Single replacements in a minibinder against a response regulatory domain

The target, a response regulatory domain-containing protein from Actinomycetes: MTRVLICDDDAMIGQALHEVLAAESDLTVVGVARTAPDAVRQAEQHSPDVVVLDVRMPGGGGLLVARELRWRCPETRVMVFSAHADPETVAEMRRSGVTEYLVKGVPNTEIVDTVRKLARGPFGKL

The starting design, a minibinder of 65 residues: SLIAEEKERLKEKREALHEAYLEFKANPSASPEKKARVREAYNQQIFKFAEVYEALNALLELEAQ

The site on the target included a helical stretch carrying Met12, Ile13, Ala16, Leu17 and Val20, which formed a nonpolar surface with Phe81 and Ile111. Around it lay the acidic Asp10 and Glu19, the polar Asn108, and loops bearing Arg56, Ala83, His84 and Lys104 through Pro107. The binder faced this site with two helices.

All structures and changes in binding described here were predicted by computation, and none was measured. Each mutant was compared with the parent sequence, meaning the best design up to that point.

Asn43His, in the binder's second helix, scored above the starting design. The asparagine had rested against the target's Ala16 and Val20 and formed a hydrogen bond with Glu19. Histidine kept these contacts, packed against Glu19 and added a hydrogen bond to the target's Asn108. Nearby, binder Gln44 gained a hydrogen bond to Asn108, while binder Glu40 lost its backbone bond to that residue. With two ring nitrogens, histidine can link separate polar partners, which may explain the gain. This mutant became the parent sequence.

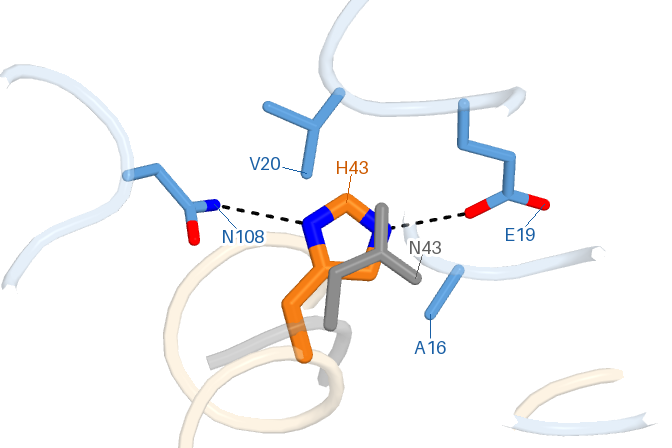
Asn43His with target Ala16, Glu19, Val20 and Asn108, showing the old side chain in gray, the new one in orange and the target's residues in blue. These views use one predicted model apiece and draw its polar contacts as dashes; some don't hold up in repeat predictions, and the text doesn't count them.

Glu54Ser, farther along the second helix, scored about level with the parent sequence. Glutamate had formed a salt bridge with the target's Arg56 and lain against Ala83 and His84, whereas the short serine only grazed the latter pair. The salt bridge apparently contributed little, as can happen when water competes for the charges. Glu54 stayed.

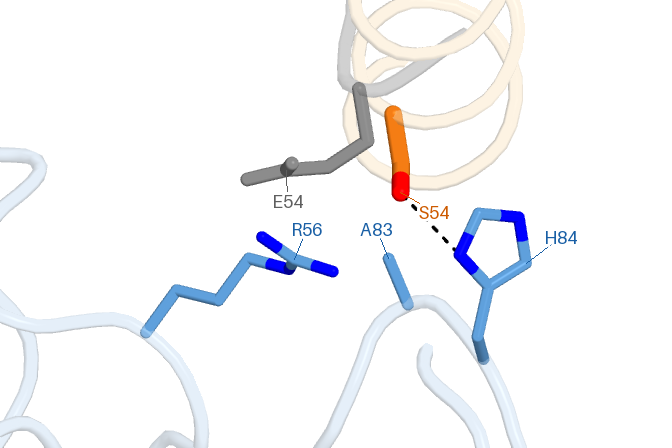
Glu54Ser with target Arg56, Ala83 and His84.

Glu51Gln was superior by the score and was carried forward. This second-helix glutamate had made only marginal contact with the target's Ala83 and His84. Glutamine settled against the target's Lys104 and hydrogen-bonded to its backbone. The two side chains are nearly the same size, but an amide can donate a hydrogen bond where a carboxylate cannot, and that probably suited this loop.

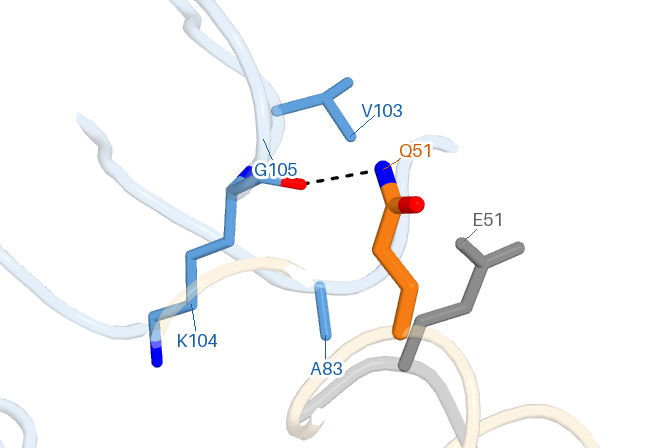
Glu51Gln with target Ala83, Val103, Lys104 and Gly105.

His43Arg scored far below the parent sequence. Histidine had fitted against the target's Ala16 and Val20 while bonding to Glu19 and Asn108. The arginine mutant could not be placed on the target with confidence, so there were no new contacts to interpret. A positive charge might look attractive beside Glu19, but the long side chain may have been too much for the space.

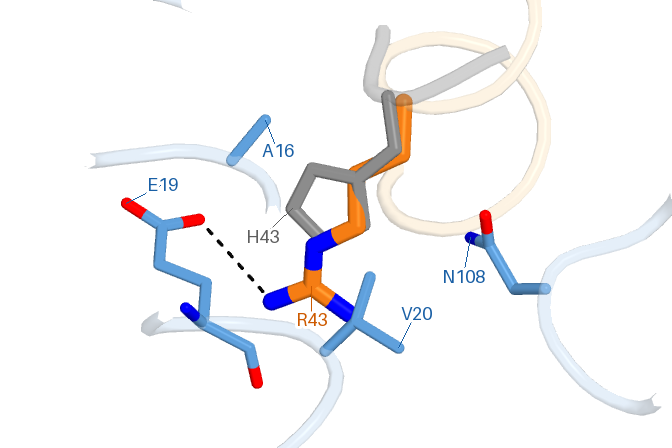
His43Arg with target Ala16, Glu19, Val20 and Asn108.

His43Asn, which restored the starting residue with Gln51 now present, was inferior by the score. Asparagine still touched the target's Ala16 and Val20 and bonded to Glu19, but it lost the packing on Glu19 and the link to Asn108. Binder Gln44 exchanged its own bond to Asn108 for bonds to the target backbone at Gly105 and Asn108, and binder Ile46 gained contact with Ala16. These adjustments evidently did not compensate, and His43 was retained.

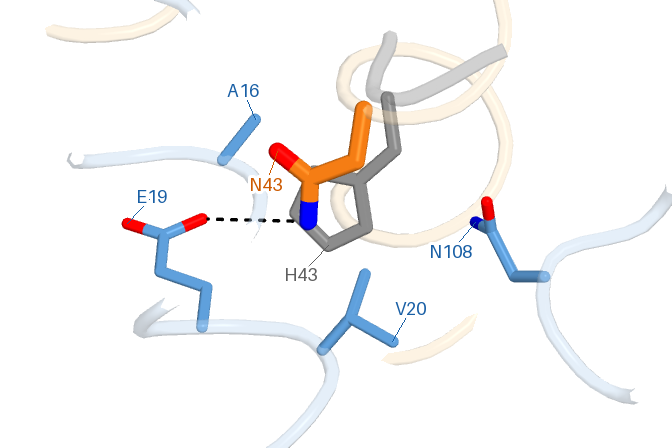
His43Asn with target Ala16, Glu19, Val20 and Asn108.

In the binder's first helix, Arg14Tyr scored far below the parent sequence. Arginine had both paired with the target's Asp10 and leaned on Met12. Tyrosine preserved the Met12 contact but, being neutral, could not form the salt bridge. That loss was the likely cause, although the rigid ring may also have fitted less well. Set beside Glu54Ser, the result suggested that salt bridges in one interface can differ greatly in value.

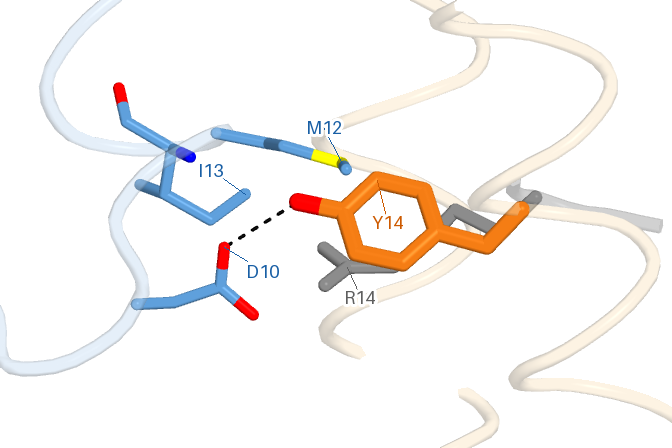
Arg14Tyr with target Asp10, Met12 and Ile13.

Phe47Met, in the second helix, was far inferior by the score. The phenyl ring had sat among the target's Ile13, Ala16, Leu17, Val20, Phe81, Lys104 and Ile111. Methionine still reached Ile13, Leu17, Phe81 and Lys104, but lost Ala16, Val20 and Ile111. Hydrophobic character alone seemed insufficient, presumably because a slender, flexible chain filled this pocket less completely than a broad ring.

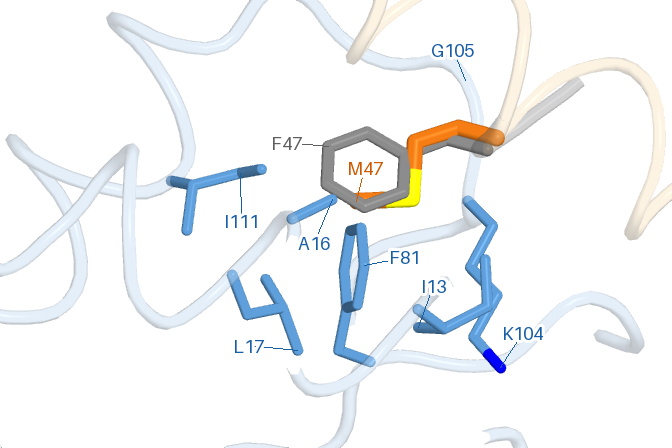
Phe47Met with target Ile13, Ala16, Leu17, Phe81, Lys104, Gly105 and Ile111.

Glu61Tyr left the score essentially unchanged and was not kept. Near the end of the binder's second helix, the glutamate had only brushed the target's Arg56, and tyrosine found no consistent partner. There seemed to be little to gain or lose at this fringe of the interface, even with a large aromatic side chain.

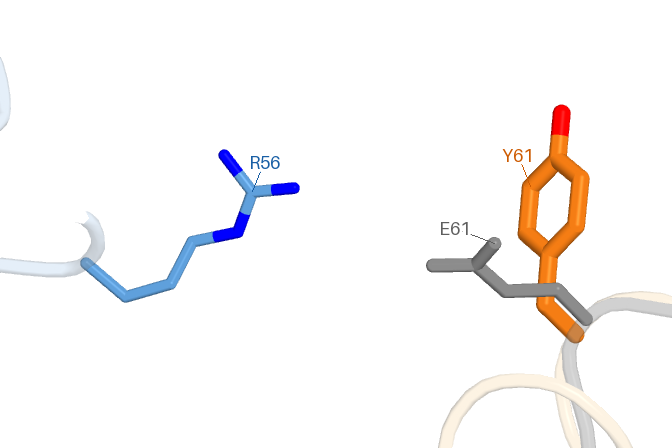
Glu61Tyr with target Arg56.

With Glu40Ala, earlier in the second helix, the mutant scored on a par with the parent sequence. Both glutamate and alanine made only slight contact with the target's Asn108. Elsewhere, binder Glu15 came to rest on the target's Met12, without evident benefit. The acidic side chain at position 40 appeared dispensable, but removing it brought no advantage, so it remained.

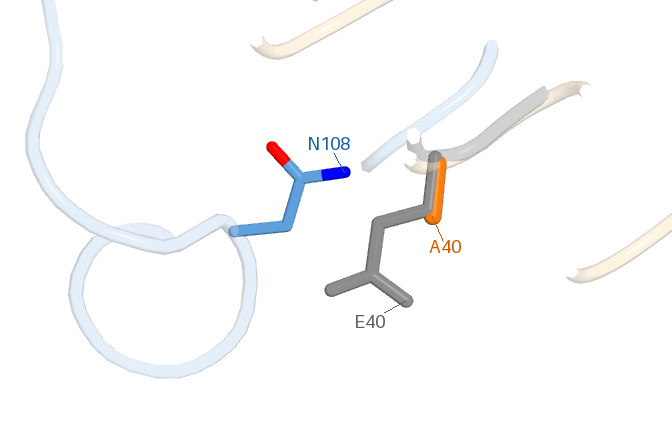
Glu40Ala with target Asn108.

His18Phe, in the first helix, was neither superior nor inferior by the score. Either ring lay against the target's Met12, and binder Glu15 again picked up contact with that methionine. The position seemed to supply a flat packing surface, for which histidine's polar atoms were not needed. The parent sequence kept His18.

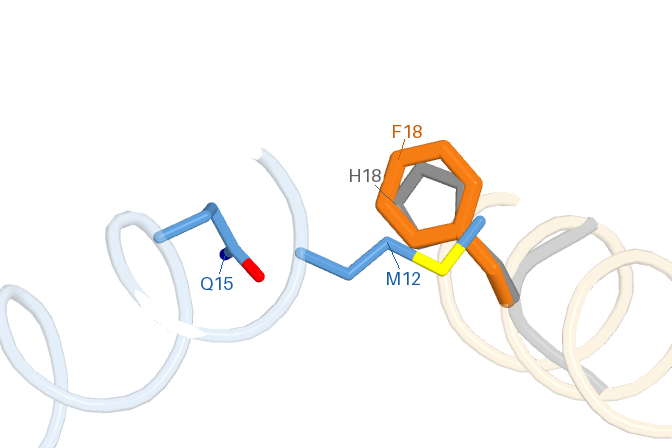
His18Phe with target Met12 and Gln15.

His43Asp scored below the parent sequence. Aspartate maintained packing with the target's Ala16, Glu19 and Val20, but lost histidine's hydrogen bonds to Glu19 and Asn108 and put a negative charge close to Glu19. Binder Gln44 again traded its Asn108 bond for bonds to the target backbone, and binder Glu40 regained its backbone bond with Asn108. Charge repulsion and the missing hydrogen bonds were both plausible causes of the decline.

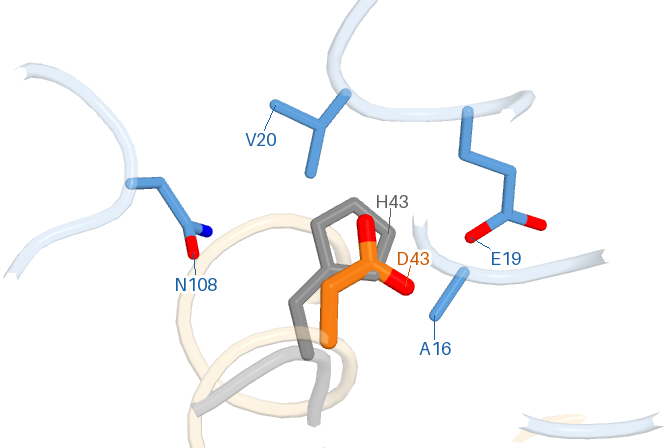
His43Asp with target Ala16, Glu19, Val20 and Asn108.

The charge reversal Glu40Lys was inferior by the score. Lysine, like glutamate, scarcely met the target's Asn108, so the contacts did not explain the result. Because alanine had been tolerated here, the penalty more likely came from introducing lysine than from losing glutamate.

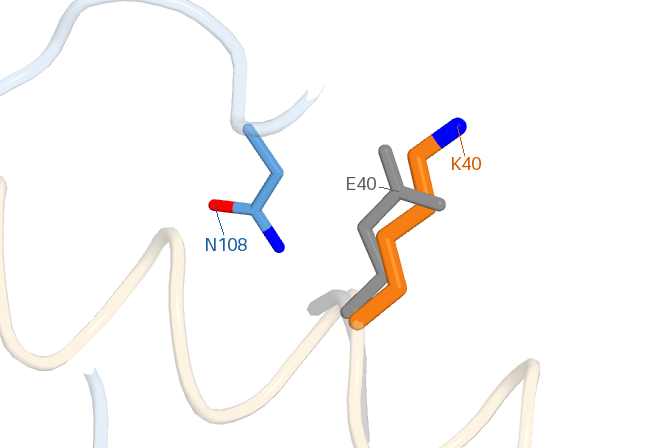
Glu40Lys with target Asn108.

Tyr53Arg scored above the parent sequence. Tyrosine at this second-helix position had made no lasting contact with the target, whereas arginine formed a salt bridge with the target's Asp10. That aspartate already paired with binder Arg14, so it was now engaged from both helices. The long, positively charged side chain probably helped by bringing an unused position into the interface. Arg53 joined His43 and Gln51 in the parent sequence.

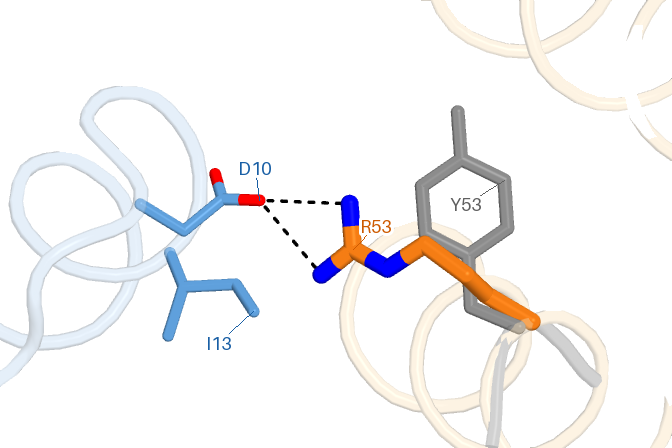
Tyr53Arg with target Asp10 and Ile13.

Phe47Glu scored far below this updated parent sequence. Glutamate touched the target's Phe81 and Lys104 and hydrogen-bonded to the backbone of Gly105, but gave up the ring's contacts with Ile13, Ala16, Leu17, Val20 and Ile111. Binder Glu40 gained some packing on the target's Asn108. Taking a carboxylate out of water into nonpolar surroundings is costly, and this probably compounded the loss of packing.

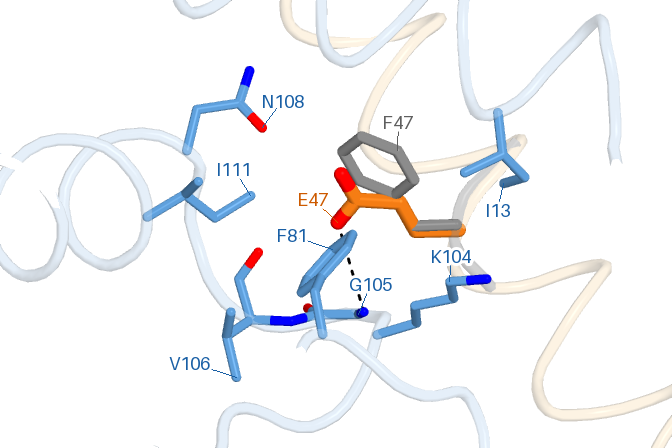
Phe47Glu with target Ile13, Phe81, Lys104, Gly105, Val106, Asn108 and Ile111.

For Phe47Gly, the score fell far below that of the parent sequence. With no side chain, glycine made only glancing contact with the target's Ile13, Lys104 and Gly105. Binder Glu40 and His43 gained packing on the target's Asn108, and binder Gln44 on Val106, but Gln44 lost its hydrogen bonds to both target residues. The vacated pocket was the simplest explanation, and glycine's tendency to destabilize helices may have added to it.

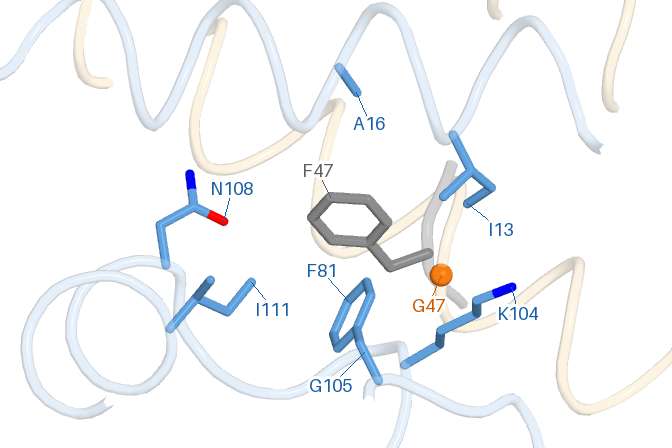
Phe47Gly with target Ile13, Ala16, Phe81, Lys104, Gly105, Asn108 and Ile111.

Glu15Leu, in the first helix, roughly tied with the parent sequence and was not carried forward. Glutamate had only skimmed the target's Met12, and leucine did no more. Although leucine is a good chemical match for methionine, it apparently could not pack closely enough from this position to matter.

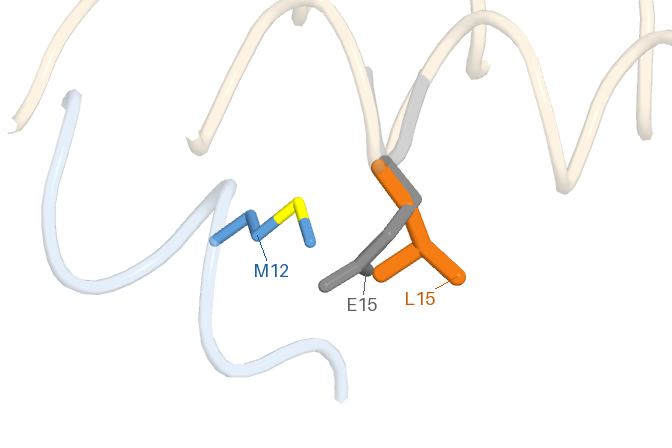
Glu15Leu with target Met12.

His43Tyr was far inferior to the parent sequence by the score. Tyrosine retained the packing against the target's Ala16, Glu19 and Val20 and the hydrogen bond to Glu19, but did not bond to Asn108. The effects also spread to other binder residues, as Tyr21 lost its hydrogen bond and packing with Glu19, and Arg39 lost its packing there too. The larger ring seemed to crowd its neighbours away from that glutamate, and His43 stayed.

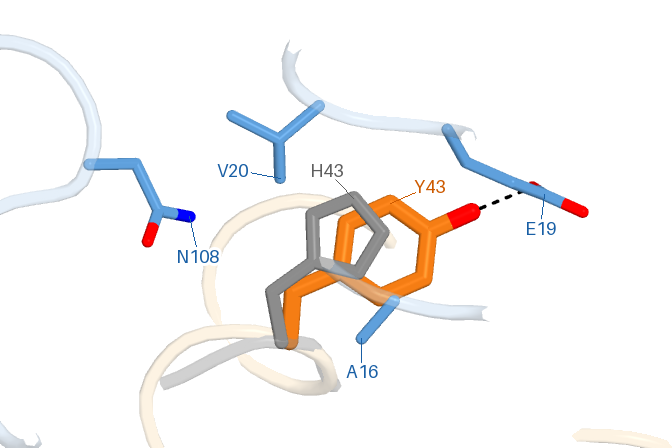
His43Tyr with target Ala16, Glu19, Val20 and Asn108.

The best design overall was Asn43His/Glu51Gln/Tyr53Arg, which scored far above the starting design and had a confidently predicted interface.

Its sequence: SLIAEEKERLKEKREALHEAYLEFKANPSASPEKKARVREAYHQQIFKFAQVREALNALLELEAQ

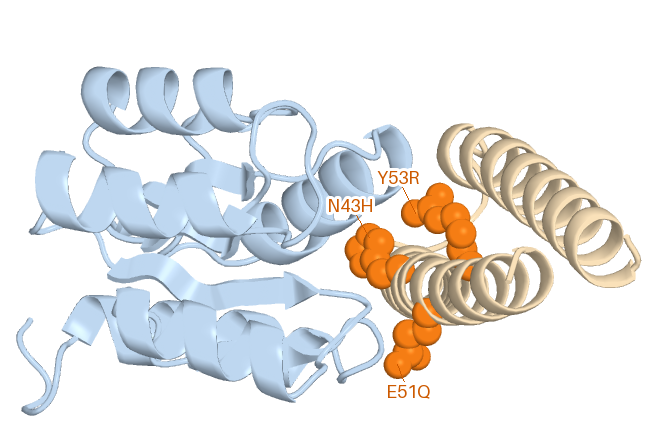
The whole final complex, with the target in pale blue, the binder in pale orange and the side chains that differ from the start as orange spheres.

Taken together, the predictions favored a binder that filled the target's nonpolar pocket and matched the polar groups around it. At binder position 47 they favored phenylalanine, spanning the target's Ile13, Ala16, Leu17, Val20, Phe81 and Ile111. At position 43 they favored histidine, a compact ring able to bond to both Glu19 and Asn108 of the target. Arginines at binder positions 14 and 53 suited the target's Asp10, and a neutral amide at position 51 suited the target backbone at Lys104. Binder Tyr21, Lys25 and Arg39 around the target's Glu19, Gln44 beside its Val106 and Asn108, and Ile46 against its Met12 and Ile13 also belonged to the modelled interface, though their preferences were not tested.

The predictions argued against a slimmer, charged or absent side chain at binder position 47, and against exchanging Arg14 for tyrosine. At position 43 they strongly disfavored the larger arginine and tyrosine, and less severely asparagine and aspartate. Lysine at position 40 was also disfavored, for no clear structural reason. The replacements tried at positions 15, 18, 54 and 61 made little difference to predicted binding, so these appeared to be the places where a binder had the most freedom.